# Side-chain replacements in a minibinder against translation initiation factor 1A

The target was translation initiation factor 1A from the TACK group.

Target sequence: MSKNEEGSSRELVLPGEGQLVGVVAQLLGFNRVKVKCADGKTRICRIPGKMIKKIWLREGDLVLVAPWDFQSDQKGDIIWRYDRNEIKILKSKGLLGVLA

Starting binder sequence: MRKFSREEILRIAEYAKRKMIENGEKEVSEGILMEALELVLGRPVSEQELDEFLMSKEYNEFAKEYKRLLKEL

In silico complex, binder last:
């Protein structure tokens, strides 16, 4: 489900098991993004190949991070970008952690 | 991976600029950046070491110098 305000059918994508919200701290180039995550850890993240045309990022955007199974504290995939309304809902649900 | 001196960071940025121009590219590629790091270190560089560099303060210094060099074009 997309997190944008497009259409009424969009459901809020909440973090699944092991997933967490993060804020884009820096676009590093080379399909790499520095993300400050809700658990206080900063990860180098990538956008998976089939998502790269669907997600456009700026510094300060809130994103959904799926940490890798290997080096999970340091690396992850960005699988969603949240819009303003979704951020409000995430905040009300306490999902921003140290980012609040 | 060891820290880079300011002189080494400038060498990395100058190499990246030169190779981007030689290859006719709009931006430095991952491969060119790895080549620059390997040249300064005198040994092969892994993808993990590239990621470590990208997360370092030395990369921030590299990015500043690289952007400055591009403006001189």
């Amino acid at each position: 489900m997309s997190k944008n305000e497009e259409g009424s059918s969009r459901e809020l994508v909440l973090p699944g098991e092991g997933q967490l919200v993060g804020v884009v701290a820096q676009l590093l180039g080379f399909n790499r993004v520095k993300v400050k995550c809700a658990d206080g850890k900063t990860r180098i993240c990538r956008i998976p190949g089939k998502m790269i045309k669907k997600i456009w990022l700026r510094e300060g955007d809130l994103v959904l991070v799926a940490p890798w199974d290997f080096q999970s504290d340091q690396k992850g995939d960005i699988i969603w970008r949240y819009d303003r309304n979704e951020i409000k809902i995430l905040k009300s649900k306490g999902l921003l952690g140290v980012l609040a | 991976m060891r820290k880079f001196s300011r002189e080494e960071i400038l060498r990395i940025a100058e190499y990246a600029k030169r190779k981007m121009i030689e290859n006719g590219e709009k931006e430095v590629s991952e491969g060119i950046l790895m080549e620059a790091l390997e040249l300064v270190l005198g040994r092969p560089v892994s993808e993990q070491e590239l990621d470590e560099f990208l997360m370092s303060k030395e990369y921030n210094e590299f990015a500043k110098e690289y952007k400055r060099l591009l403006k001189e074009l």

All structures and binding outcomes described here came from computational predictions of the complex, and none was measured.

## Design 1: Val28 to Trp

Binder Val28, a loop residue resting against target Phe30, was replaced with Trp. Computationally, this binder bound less favorably than the starting design, which was retained. No reliable arrangement of the complex emerged. The indole ring may have been too bulky for the space beside the target's phenyl ring.

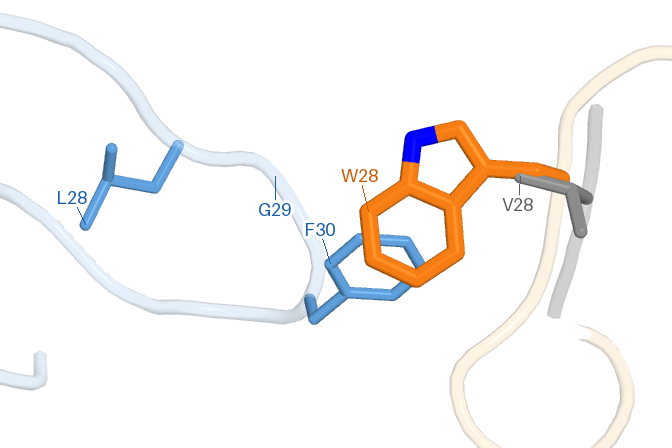
Val28 to Trp, overlaid on the earlier pose near target Leu28, Gly29 and Phe30, with the old side chain gray, the new one orange and target residues blue. These views use one predicted model apiece and draw its polar contacts as dashes; a bond that most other predictions lack is treated as absent in the text.

## Design 2: Glu30 to Asp and Tyr59 to Phe

Binder Glu30, in helix 2, formed a salt bridge with target Arg32, while Tyr59, in helix 4, lay against target Leu28 and hydrogen-bonded to its backbone. The binder bearing Asp30 and Phe59 was predicted to hold the target less well than the starting design. Its placement was uncertain. A shorter acid, a missing hydroxyl or both could have been responsible.

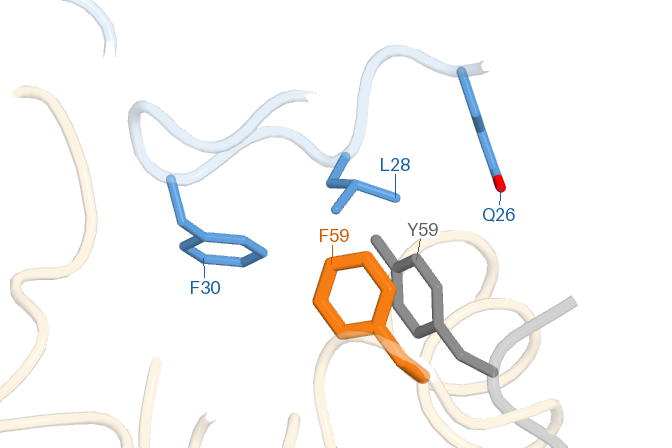
Tyr59 to Phe, with target Gln26, Leu28 and Phe30.

## Design 3: Ser29 to Leu, Asp51 to Tyr and Tyr59 to Val

Binder Ser29, in a loop, only grazed target Phe30. Asp51, in helix 3, formed salt bridges with target Arg32, Arg46 and Lys75 and touched Ile44, while Tyr59 engaged target Leu28. The computed effect of replacing them with Leu, Tyr and Val, respectively, was a large reduction in binding from the starting design. The new contacts could not be assigned. Removing a carboxylate from among basic side chains was plausibly costly, although its share could not be separated from those of the other replacements.

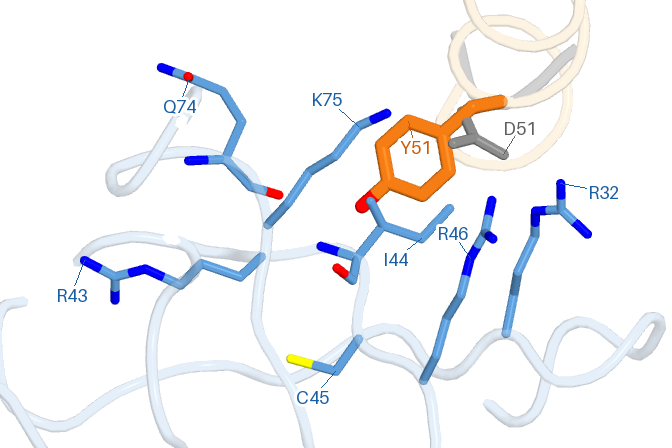
Asp51 to Tyr, overlaid on the earlier pose among target residues including Arg32, Ile44, Arg46 and Lys75.

## Design 4: Glu47 to Arg

Binder Glu47, in helix 3, paired with target Arg32. In the prediction, the binder carrying Arg here bound unfavorably compared with the starting design. It had no dependable bound position. Reversing the charge probably turned an attraction into a repulsion.

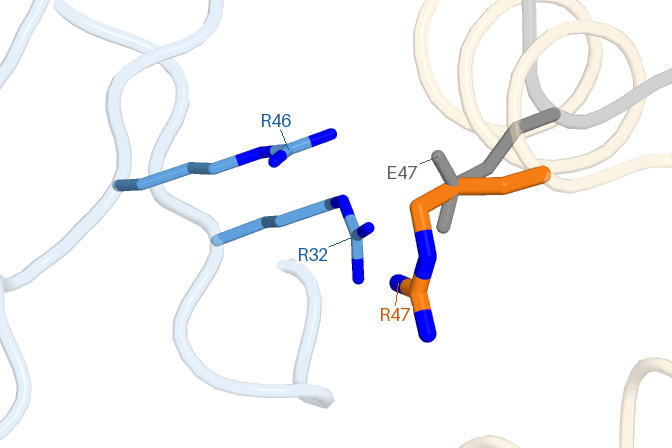
Glu47 to Arg, with target Arg32 and Arg46.

## Design 5: Met55 to Val

Binder Met55, in helix 3, lay against Lys34 and Ile44 on the target's strands. With Val in its place, the binder was expected to adhere less well than the starting design. The modelled complex was too uncertain to interpret. Valine may have lacked the reach of methionine, and its β-branched shape is also less suited to a helix.

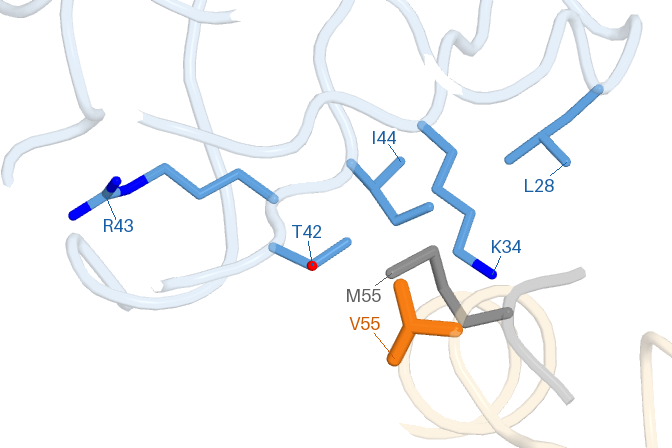
Met55 to Val, with target Leu28, Lys34, Thr42, Arg43 and Ile44.

## Design 6: Met34 to Arg, Glu47 to Gln and Ala63 to Asp

Binder Met34 in helix 2 and Ala63 in helix 4 had no consistent target contact, whereas Glu47 paired with target Arg32. The predicted effect of introducing Arg34, Gln47 and Asp63 was a reduction in binding, so the starting design remained the best so far. No trustworthy pose was found. Neutral glutamine cannot form a salt bridge, which offered a likely reason, but the other replacements could also have disturbed the binder's helices.

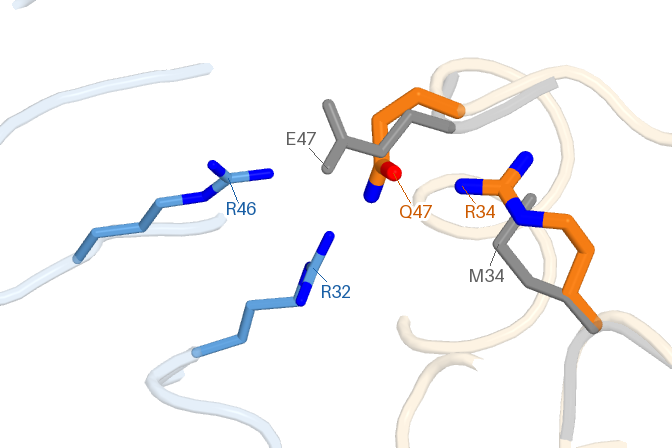
Glu47 to Gln and Met34 to Arg, overlaid on the earlier pose, with target Arg32 and Arg46.

## Design 7: Val28 to Ile

Binder Val28, the loop residue beside target Phe30, was replaced with Ile. Computationally, this binder bound more favorably than the starting design, and Ile28 was carried forward. The new side chain met the same phenyl ring. One additional carbon probably improved the nonpolar fit without the bulk of tryptophan.

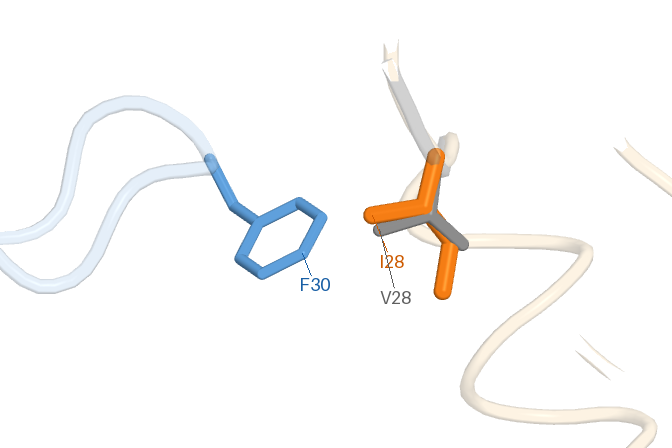
Val28 to Ile, with target Phe30.

## Design 8: Glu30 to Arg

Binder Glu30 supplied the salt bridge from helix 2 to target Arg32. The binder bearing Arg here was predicted to hold the target far less well than the best design so far, and the replacement was dropped. The partners could not be placed together with confidence. As at position 47, a positive charge facing the target's arginine probably both removed an ion pair and added repulsion.

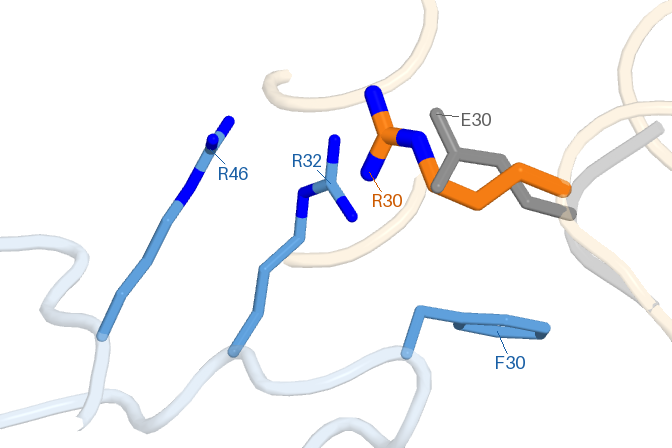
Glu30 to Arg, overlaid on the earlier pose, with target Phe30, Arg32 and Arg46.

## Design 9: Ile28 to Leu

Binder Ile28, in contact with target Phe30, was exchanged for its isomer Leu. The effect on modelled binding, judged against the best design so far, was an improvement, and the replacement was kept. Leucine touched the same target residue, so the contacts alone did not explain the gain. Moving the branch farther from the backbone may have let the side chain settle more comfortably against the ring.

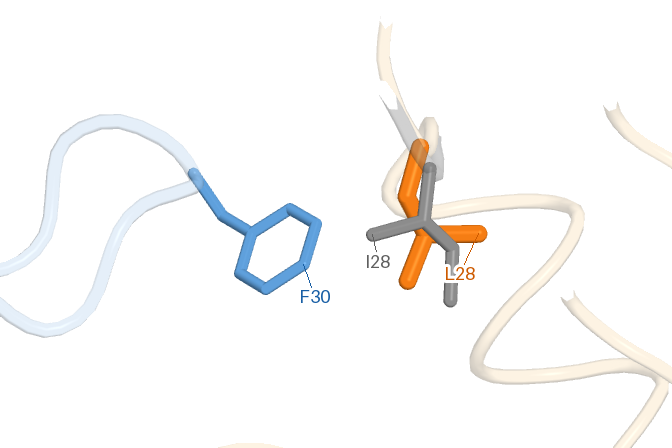
Ile28 to Leu, with target Phe30.

## Design 10: Tyr59 to Phe

Binder Tyr59 now lay against both Leu28 and Phe30 of the target and retained its hydrogen bond to the target Leu28 backbone. Computationally, the binder carrying Phe59 bound much less favorably than the best design so far, and tyrosine stayed. The bound geometry was unreliable. Because only the hydroxyl had been removed, loss of the hydrogen bond was the likeliest cause.

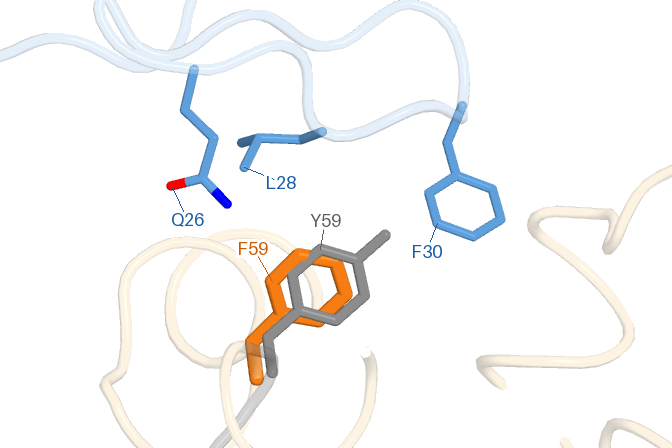
Tyr59 to Phe, beside target Gln26, Leu28 and Phe30.

## Design 11: Ile9 to Val, Met20 to Lys and Gln48 to Asp

Binder Ile9 and Met20, in helix 1, made no lasting contact with the target, while Gln48, in helix 3, hydrogen-bonded to target Gln71 and Lys75. The binder bearing Val9, Lys20 and Asp48 was predicted to adhere better than the best design so far, and all three were carried forward. Asp48 preserved the hydrogen bond to target Gln71 and formed a salt bridge with Lys75. This added charge pairing was a plausible source of the gain, although no design isolated it.

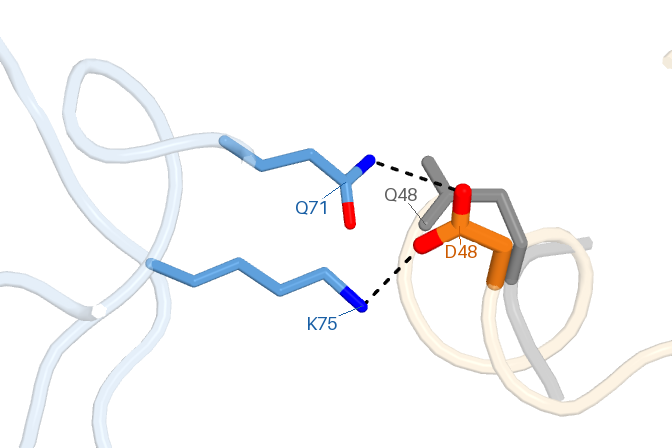
Gln48 to Asp, with target Gln71 and Lys75.

## Design 12: Leu33 to Ile and Glu47 to Ser

Binder Leu33, in helix 2, rested on target Phe30, and Glu47 by now bridged target Arg32 and Arg46. The computed effect of Ile33 and Ser47 was a large reduction in binding relative to the best design so far, and neither was kept. No credible arrangement showed their contacts. Short, neutral serine could not have preserved the salt bridges, and isoleucine may also have fitted poorly against the ring.

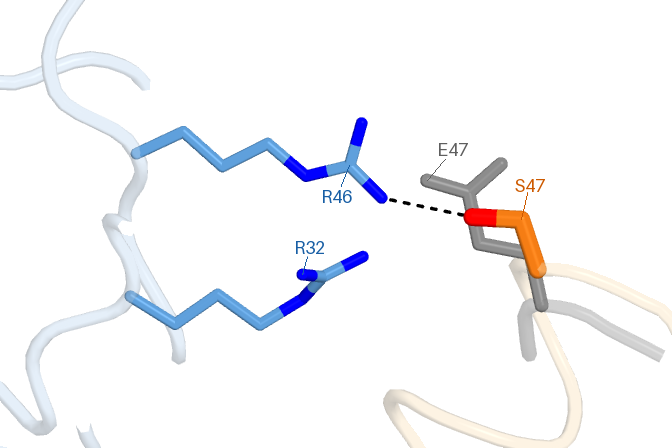
Glu47 to Ser, with target Arg32 and Arg46.

## Design 13: Leu33 to Trp, Asp48 to Thr and Leu54 to Ile

Binder Leu33 and Leu54 both touched target Phe30, with Leu54, in helix 3, also lying against Arg32. Binder Asp48 engaged target Gln71 and Lys75. In the prediction, the binder carrying Trp33, Thr48 and Ile54 bound far less favorably than the best design so far and was set aside. Its position on the target was unresolved. Disrupted packing around the phenyl ring and loss of a negative charge could each have contributed.

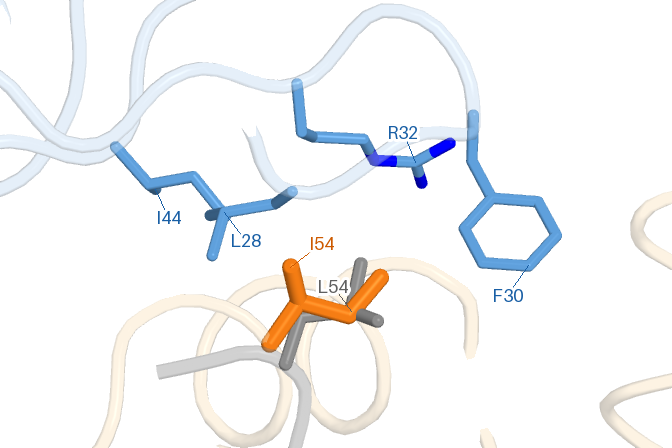
Leu54 to Ile, overlaid on the earlier pose, with target Leu28, Phe30, Arg32 and Ile44.

## Design 14: Tyr59 to Phe

Binder Tyr59, still touching target Leu28 and Phe30 and hydrogen-bonded to the former's backbone, was replaced with Phe, this time in design 11. The resulting binder was expected to hold the target less well than that design, and tyrosine was again retained. Phe59 made no hydrogen bond and only brushed those target residues. This suggested that the hydroxyl also served to hold the ring against the target.

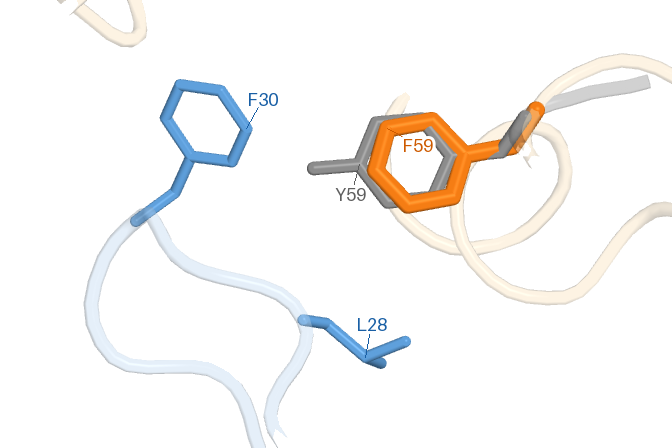
Tyr59 to Phe, with target Leu28 and Phe30.

## Design 15: Asp48 to Glu

Binder Asp48, hydrogen-bonded to target Gln71 and paired with Lys75, was lengthened to Glu. The predicted effect, judged against the best design so far, was a reduction in binding, so aspartate stayed. Glutamate made the same kinds of contact with the same partners, leaving the loss unexplained. The more flexible side chain may have been costlier to hold in place.

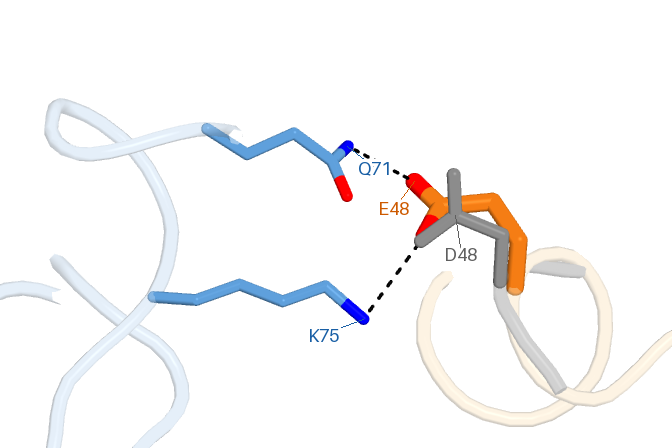
Asp48 to Glu, with target Gln71 and Lys75.

## Design 16: Pro44 to Lys and Leu73 to Gln

Neither binder Pro44, in the loop before helix 3, nor Leu73, at the C terminus, touched the target consistently. Computationally, the binder carrying Lys44 and Gln73 bound more favorably than the best design so far, and both were kept. Neither new residue gained a stable target contact, so the interface offered no explanation. An indirect effect on the binder's conformation was possible.

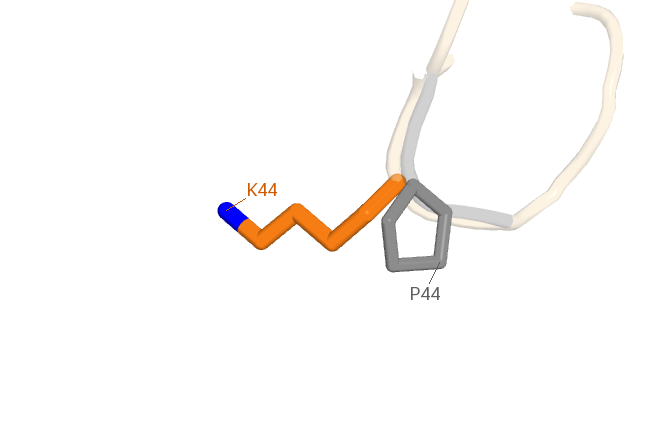
Pro44 to Lys, with no target residue near enough to be drawn.

## The resulting binder

Design 16 was the best overall, with predicted binding far better than that of the starting design. It carried Ile9 to Val, Met20 to Lys, Val28 to Leu, Pro44 to Lys, Gln48 to Asp and Leu73 to Gln. In its confidently modelled interface, binder Asp48 retained the salt bridge with target Lys75, although the hydrogen bond to Gln71 was no longer seen.

Final binder sequence: MRKFSREEVLRIAEYAKRKKIENGEKELSEGILMEALELVLGRKVSEDELDEFLMSKEYNEFAKEYKRLLKEQ

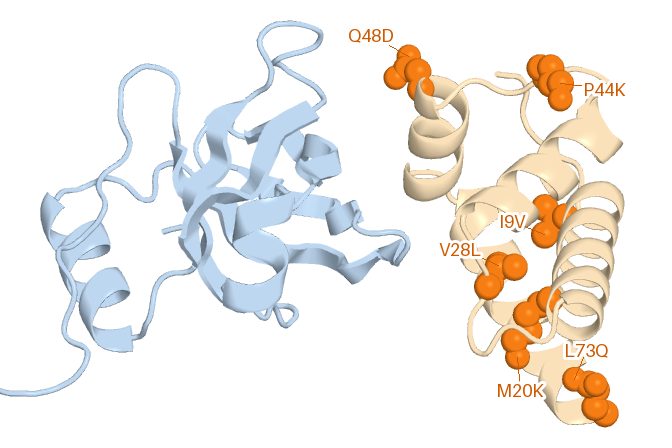
The whole final complex, with the target pale blue, the binder pale orange and side chains that differ from the start as orange spheres.

## What the target wants from a binder

The predictions favored acidic side chains opposite the target's basic strand residues. Binder Glu30 paired with target Arg32, Glu47 with Arg32 and Arg46, Asp48 with Lys75, and Asp51 with Arg32, Arg46 and Lys75. At binder position 48, aspartate was preferred to the longer glutamate.

Around target Phe30, the predictions favored medium-sized aliphatic side chains, with leucines at binder positions 28, 33 and 54. The evidence was clearest at position 28, where Leu surpassed Ile, Ile surpassed Val, and Trp fell below Val. Positions 33 and 54 were changed only alongside others. Nearby, binder Met55 covered target Lys34 and Ile44, and Tyr59 combined ring packing with a hydrogen bond to the target Leu28 backbone. Binder Asn60 hydrogen-bonded to target Gln26 but was never varied.

The replacements to avoid, according to the predictions, were arginine at binder position 30 or 47, tryptophan at 28, valine at 55 and any that removed the hydroxyl of Tyr59. Designs that neutralized binder Glu47, Asp48 or Asp51 also lost predicted binding, though each carried other replacements as well.